Scientist: An aspartate on one helix of the target, a Snodgrassella peptidase, is cradled by our nanobody's CDR2 loop.

The target is MSVIYNQDEEIIAICRHWLEQAVIGLNLCPFARKPYNLKRLRFSISHARHLDAFLEFIEQEIQLLLQTPAHETETTLIIEPSLFTDFETFLDAVTLAEDVLQEIGANGIIQIAPFHPEFQFADEPKDDISNYTNRSPYPILHLIRESSIDQAIAAFPDAATIYERNKALLREMGMEGWTKLAIEYPLQKSK

The starting nanobody is QVQLQESGGGLVQAGGSLRLSCAASGNTSLIYLMGWYRQAPGKEREFVAGITKGGITNYADSVKGRFTISRDNAKNTVYLQMNSLKPEDTAVYYCAVIAMSEDGSLILSEYWGQGTQVTVSS

A model of the two together, with the target as the first chain:
Amino acid sequence: MSVIYNQDEEIIAICRHWLEQAVIGLNLCPFARKPYNLKRLRFSISHARHLDAFLEFIEQEIQLLLQTPAHETETTLIIEPSLFTDFETFLDAVTLAEDVLQEIGANGIIQIAPFHPEFQFADEPKDDISNYTNRSPYPILHLIRESSIDQAIAAFPDAATIYERNKALLREMGMEGWTKLAIEYPLQKSK
Amino acid sequence: QVQLQESGGGLVQAGGSLRLSCAASGNTSLIYLMGWYRQAPGKEREFVAGITKGGITNYADSVKGRFTISRDNAKNTVYLQMNSLKPEDTAVYYCAVIAMSEDGSLILSEYWGQGTQVTVSS
């Protein structure tokens, strides 16, 4: 097996553990369990070496999702393990990825949600545990169908309370509780 | 910061019809759910009807077949056509919306109008 294949399997395993223990296990997204349990979540790893190659990869993944029935692939997690260790650089890439959506006419059909090891909500301090709702092991762009969001909100009208509930849960659990989930953060320096 | 303005309420005879409108203004990006609740004197507020951005509708059992919800996404306006009105439909009707933040963080917020009175006389 190639070195790239072994690294990809490890990256997916780390992200799958995070998804199972945090996102689903803490019910941080009440709609994530169904796509995951029905095997309709695609993991896709970028091996792009430069930003413009990454944006081309994003476009290809958007087109693939648009051409694929939701019962086969409902959503895609695009993992970029190398280019965007810096959070501000990652946010610039997210903005450019949203421009790609608009250029190909997919705005209003596909939504992008960002995840990053250093994720910070605009209105929260960097070290606030509430940021951990979006702190993935690697930089991730989550491609979500607007129709899937629409269906989830139709089925769960209390969805507007999720953000405040998640903040309260994480603050009660604290960093000690988070550490017990054993989620790895390979891009962060040790010690 | 979404403001909601209801209109179309009033007094109507049993068996009659009314059409409610609710226009959303302010920061209206990504409104995903628009709907109606009602509150009769001495009762708790109850769901009446809702419609998503993609057109999925839900109705309370008490209004199914009599009320029709629709929306104009370009105008951020929701309509409730109320037919075959009964005295028990008398209530203050509130418009409500759920909107997603513009920053892609998937934060959802709930917004309410001030209400419009519907009175159905027997």

Colleague: That is D150, numbering each chain sequentially rather than by an antibody scheme. All structures and outcomes here are computed, with no experimental check.

Scientist: In the nanobody, G54E replaces a CDR2 glycine whose backbone hydrogen-bonds to target D150, and L106Y a CDR3 leucine against target A113. How does this variant compare with the start?

Colleague: Its predicted affinity falls short, and no reliable pose emerges. Glutamate may repel D150, or tyrosine may crowd its site.

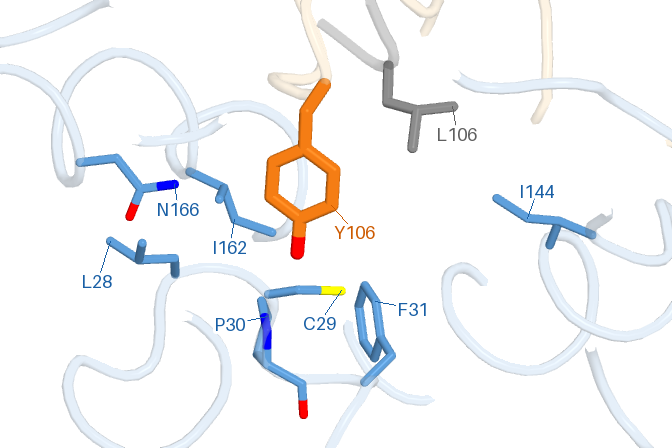
L106Y near target F31 and I144, with the old side chain gray, the new orange and target residues blue. Only one of the repeated predictions is pictured each time, with dashes for its possible hydrogen bonds; the text goes by what most predictions agree on, which may be fewer bonds.

Scientist: L33 in CDR1 touches target I153, T52 hydrogen-bonds to D150, and S109 grazes A160. Does L33K, T52I, S109H hold on more tightly?

Colleague: Seemingly not; its predicted grip loosens greatly, leaving the pose uncertain. Isoleucine cannot supply threonine's hydrogen bond, and lysine probably suits greasy I153 poorly.

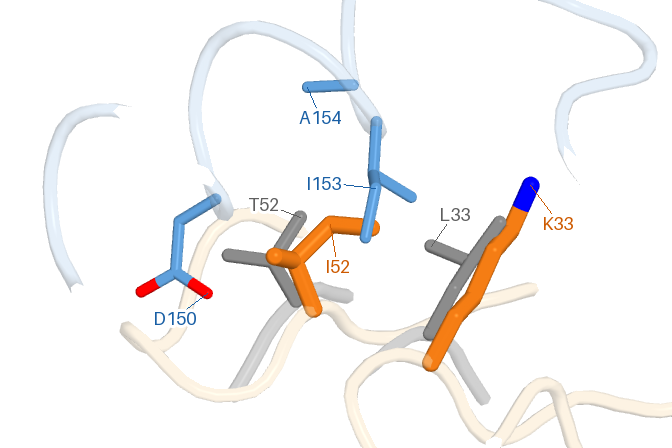
T52I and L33K by target D150, I153 and A154.

Scientist: Y32 hydrogen-bonds to target E146, I56 lies against D150, Q151 and A154, and S109 skims A160. Does Y32F, I56Y, S109F bind more tightly?

Colleague: No, less tightly in the prediction. Without a dependable pose, the lost hydroxyl at 32 and the added bulk are equally suspect.

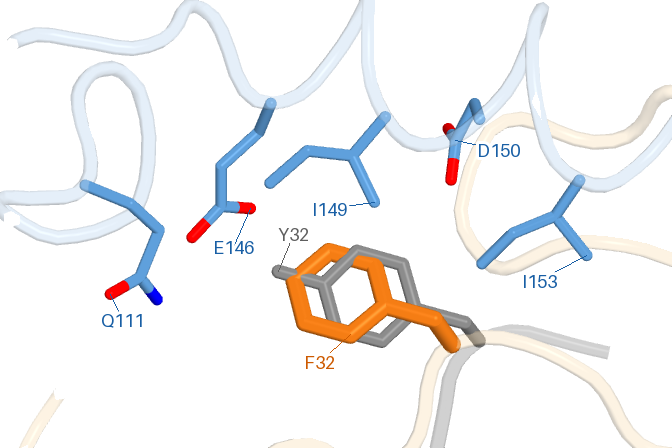
Y32F near target E146, I149 and I153.

Scientist: In CDR3, I107 contacts target F121 and Y163, and E110 contacts A160. How does I107V, E110R compare?

Colleague: It is predicted to outperform the start and becomes the incumbent. Valine keeps Y163, while arginine hydrogen-bonds to the P157 backbone. Positive charge plausibly suits neighboring target D158.

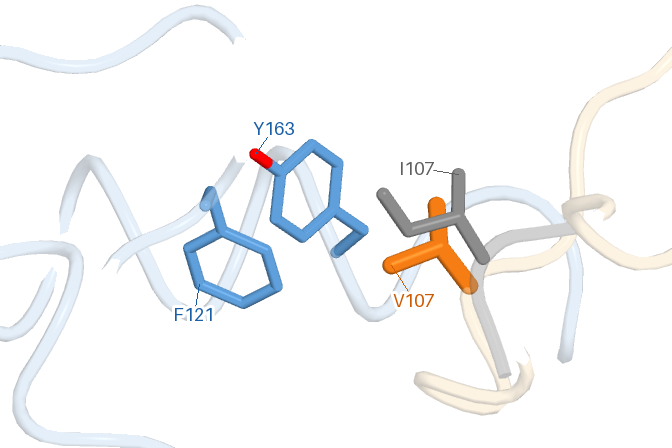
I107V beside target F121 and Y163.

Scientist: M100 touches target I149, E102 has no lasting partner, and S105 meets F121. Does M100L, E102R, S105G hold tighter?

Colleague: Seemingly not; the modelled grip loosens. Leucine keeps I149, and arginine gains a salt bridge to target E98 and a hydrogen bond to Q111. Glycine gives up F121, which may outweigh those gains in this loop.

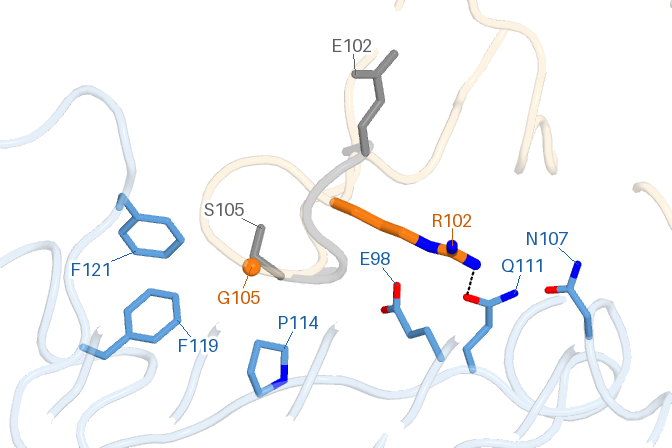
S105G and E102R with target E98, Q111 and F121.

Scientist: K53 now brushes target E146 and D150, G55 brushes D150, and D103 brushes P114. Does K53T, G55D, D103N bind more tightly?

Colleague: No, far less tightly by prediction, with no trustworthy pose. Making CDR2 more negative beside an acidic helix is a plausible cause.

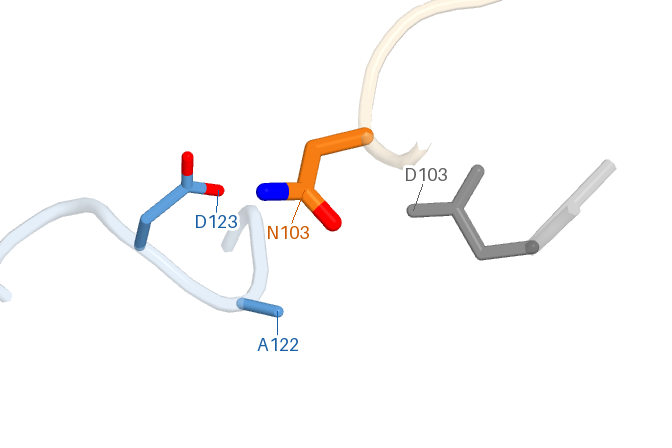
D103N near target A122 and D123.

Scientist: L30 has no stable contact, I98 meets target A160, and L108 covers I153, A159 and A160. How does L30I, I98R, L108V compare?

Colleague: It falls far short in predicted affinity, and its placement is unclear. That nonpolar patch may reject arginine's charge or valine's shorter reach.

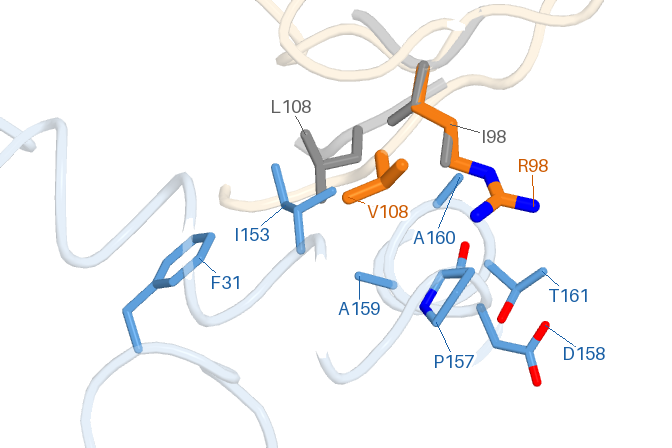
L108V and I98R near target I153, A159 and A160.

Scientist: Take L30Y, Y32D, S105V, L108I. L30 is unpartnered, Y32 bonds to target E146, S105 meets F121, and L108 covers I153. Is the hold tighter?

Colleague: Seemingly not; the computed grip is much looser, with no settled pose. Aspartate at 32 could be repelled by E146 and D150.

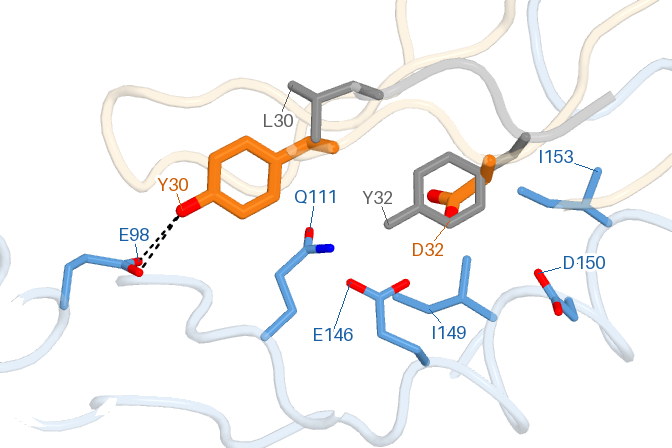
Y32D and L30Y with target E146, I149 and D150.

Scientist: E102 is unpartnered, D103 and G104 skim the target strand around P114, and S109 skims A160. Does E102R, D103G, G104R, S109K bind more tightly?

Colleague: Yes, more tightly in the prediction, and all are carried forward. R102 again engages target E98 and Q111. R104 lies across F87, L91, F119 and A122, pairs with E88 and hydrogen-bonds to the Q120 backbone. Its long stem and charged tip seem well suited, though the credit is shared.

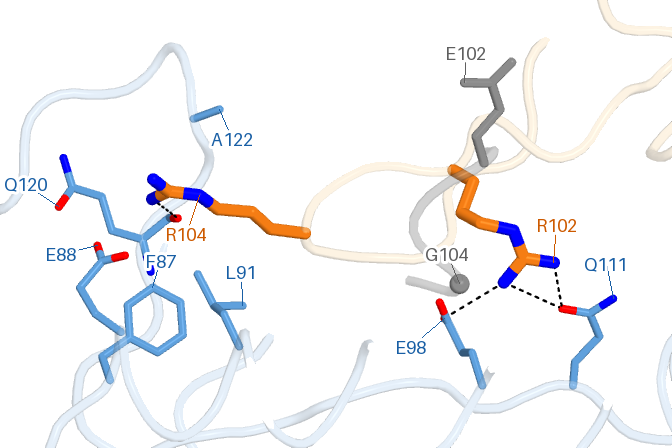
G104R and E102R with target F87, E88, L91 and E98.

Scientist: L33 touches target I153, G103 has no steady partner, and S105 now meets F119 and bonds to N134. How does L33F, G103N, S105G compare?

Colleague: It is predicted to outperform the incumbent and replaces it. F33 extends to target P157. N103 rests on F121 and hydrogen-bonds to D123, Y163 and the A122 backbone, although R104 loses E88. Glycine at 105 may give this remodelled loop room to settle.

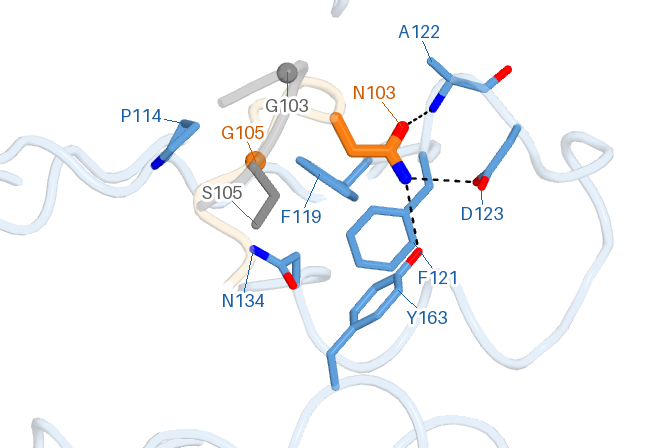
G103N and S105G with target F121, A122, D123 and Y163.

Scientist: R104 spans the target's F87 patch, and L106 touches Q111 and A113. Does R104L, L106Y hold tighter?

Colleague: Seemingly not; its predicted grip loosens sharply. Tyrosine bonds to target E98, but leucine abandons the patch for D123, and binder N103 loses F121. Greasiness alone apparently cannot replace arginine's reach.

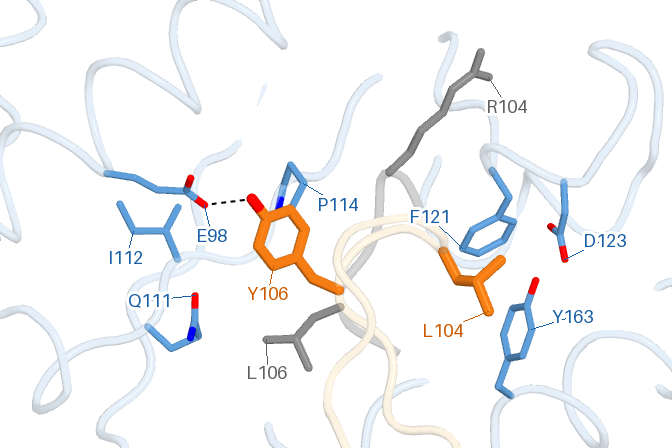
R104L and L106Y with target E98, P114 and D123.

Scientist: Y32 bonds to target Q111 and E146, N103 to D123 and Y163, R104 to Q120, and R110 pairs with D158. Does Y32H, N103T, R104Q, R110Y bind more tightly?

Colleague: No, less tightly as modelled. Histidine keeps E146 and tyrosine finds P157, but T103 and Q104 only graze the target. Losing that loop's anchors probably hurts.

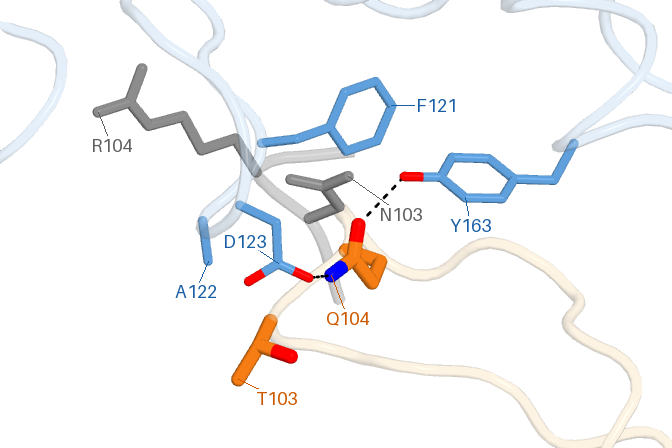
R104Q and N103T near target F121, A122 and D123.

Scientist: I98 contacts target A160, while G105 just brushes P114 and F119. How does I98L, G105R compare?

Colleague: It falls far short in predicted affinity. Leucine keeps A160, and arginine adds F119, F121 and N134, so the contacts don't explain the drop.

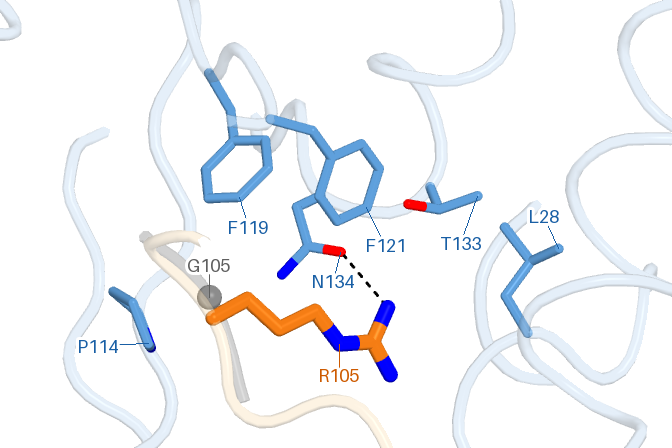
G105R among target F119, F121 and N134.

Scientist: G105N replaces that same glycine near target F119, and L106V shortens the leucine on Q111 and A113. Is the hold tighter?

Colleague: Seemingly not; the predicted grip loosens. Asparagine bonds to N134, and valine keeps leucine's partners. Perhaps this loop now needs glycine's backbone freedom.

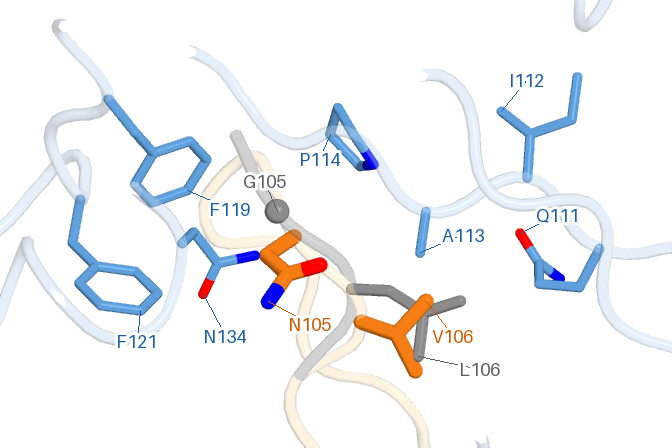
L106V and G105N with target Q111, A113 and N134.

Scientist: G55 grazes target D150, N103 bonds to A122, D123 and Y163, and G105 grazes F119. Does G55Y, N103R, G105M bind more tightly?

Colleague: No, less tightly by prediction. Methionine reaches F119, but tyrosine finds no partner and R103 lacks asparagine's bonds. The pose shifts, and binder R102 and R104 lose contacts, suggesting the loop is overcrowded.

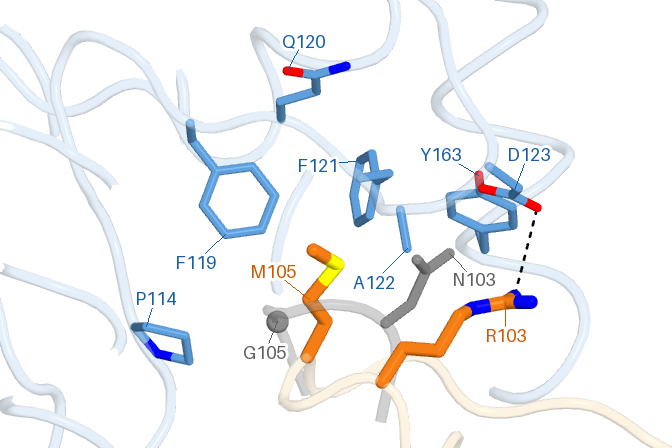
N103R and G105M near target F119, A122 and D123.

Scientist: Y32 bonds to target Q111 and E146, M100 touches Q111, and L108 now only skims F31, I153 and A160. How does Y32I, M100W, L108M compare?

Colleague: Its predicted affinity closely matches the incumbent, which stays. Isoleucine makes little contact, while tryptophan adds I149 and methionine settles onto leucine's patch. The gains may offset the loss.

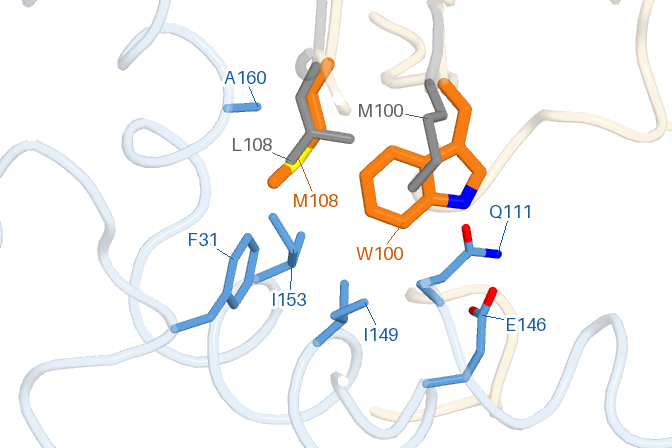
L108M and M100W with target F31, Q111, I149 and I153.

Scientist: Y32 bonds to target E146, F33 covers I153 and P157, and N103 bonds to D123 and Y163. Does Y32R, F33L, N103F hold tighter?

Colleague: Seemingly not; the modelled grip is far looser. R32 forms salt bridges with E146 and D150, yet binder G54 loses its D150 bond. Leucine drops P157, and F103 lacks asparagine's side-chain bonds. Those losses likely outweigh the charge pairing.

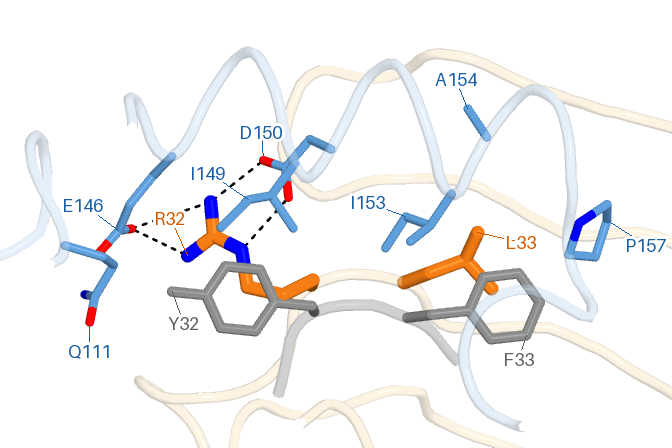
Y32R and F33L with target E146, D150, I153 and P157.

Scientist: Y32 bonds to target Q111 and E146, T57 has no regular partner, and M100 touches Q111. Does Y32Q, T57I, M100L bind more tightly?

Colleague: Yes, more tightly in the prediction, and these are kept. Glutamine retains I149 and I153 without tyrosine's bonds, L100 adds I149, and binder I98 gains I153, while I57 stays unengaged. Closer packing on the helix may be responsible.

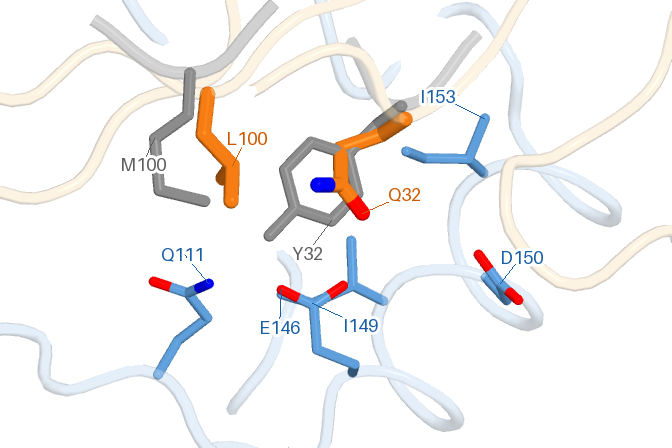
Y32Q and M100L with target Q111, I149 and I153.

Scientist: Which design is best overall?

Colleague: That one, with a confidently modelled interface and far stronger predicted binding than the start.

Its sequence is QVQLQESGGGLVQAGGSLRLSCAASGNTSLIQFMGWYRQAPGKEREFVAGITKGGIINYADSVKGRFTISRDNAKNTVYLQMNSLKPEDTAVYYCAVIALSRNRGLVLKRYWGQGTQVTVSS

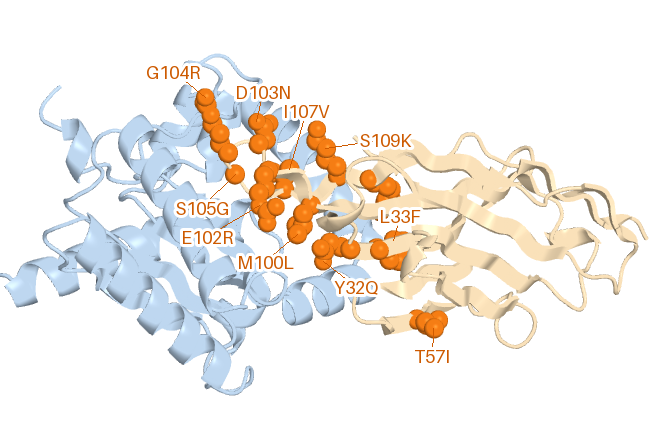
The final complex, target pale blue and nanobody pale orange, with side chains changed from the start as orange spheres.

Scientist: So what does this target want?

Colleague: The predictions favor nonpolar cover for target I149, I153 and A160 from binder F33, I98, L100 and L108, assisted by Q32. They favor keeping binder T52, K53, G54 and I56 along the acidic helix. In CDR3, they favor asparagine at 103 for target D123 and Y163, and arginine at 102, 104 and 110 for target Q111, the F87 patch and D158, respectively.

They argue against adding acids near target E146 and D150, replacing binder N103 or R104, and enlarging G105. Because mutations came in groups, each preference is an inference, and extra contacts alone do not ensure better predicted binding.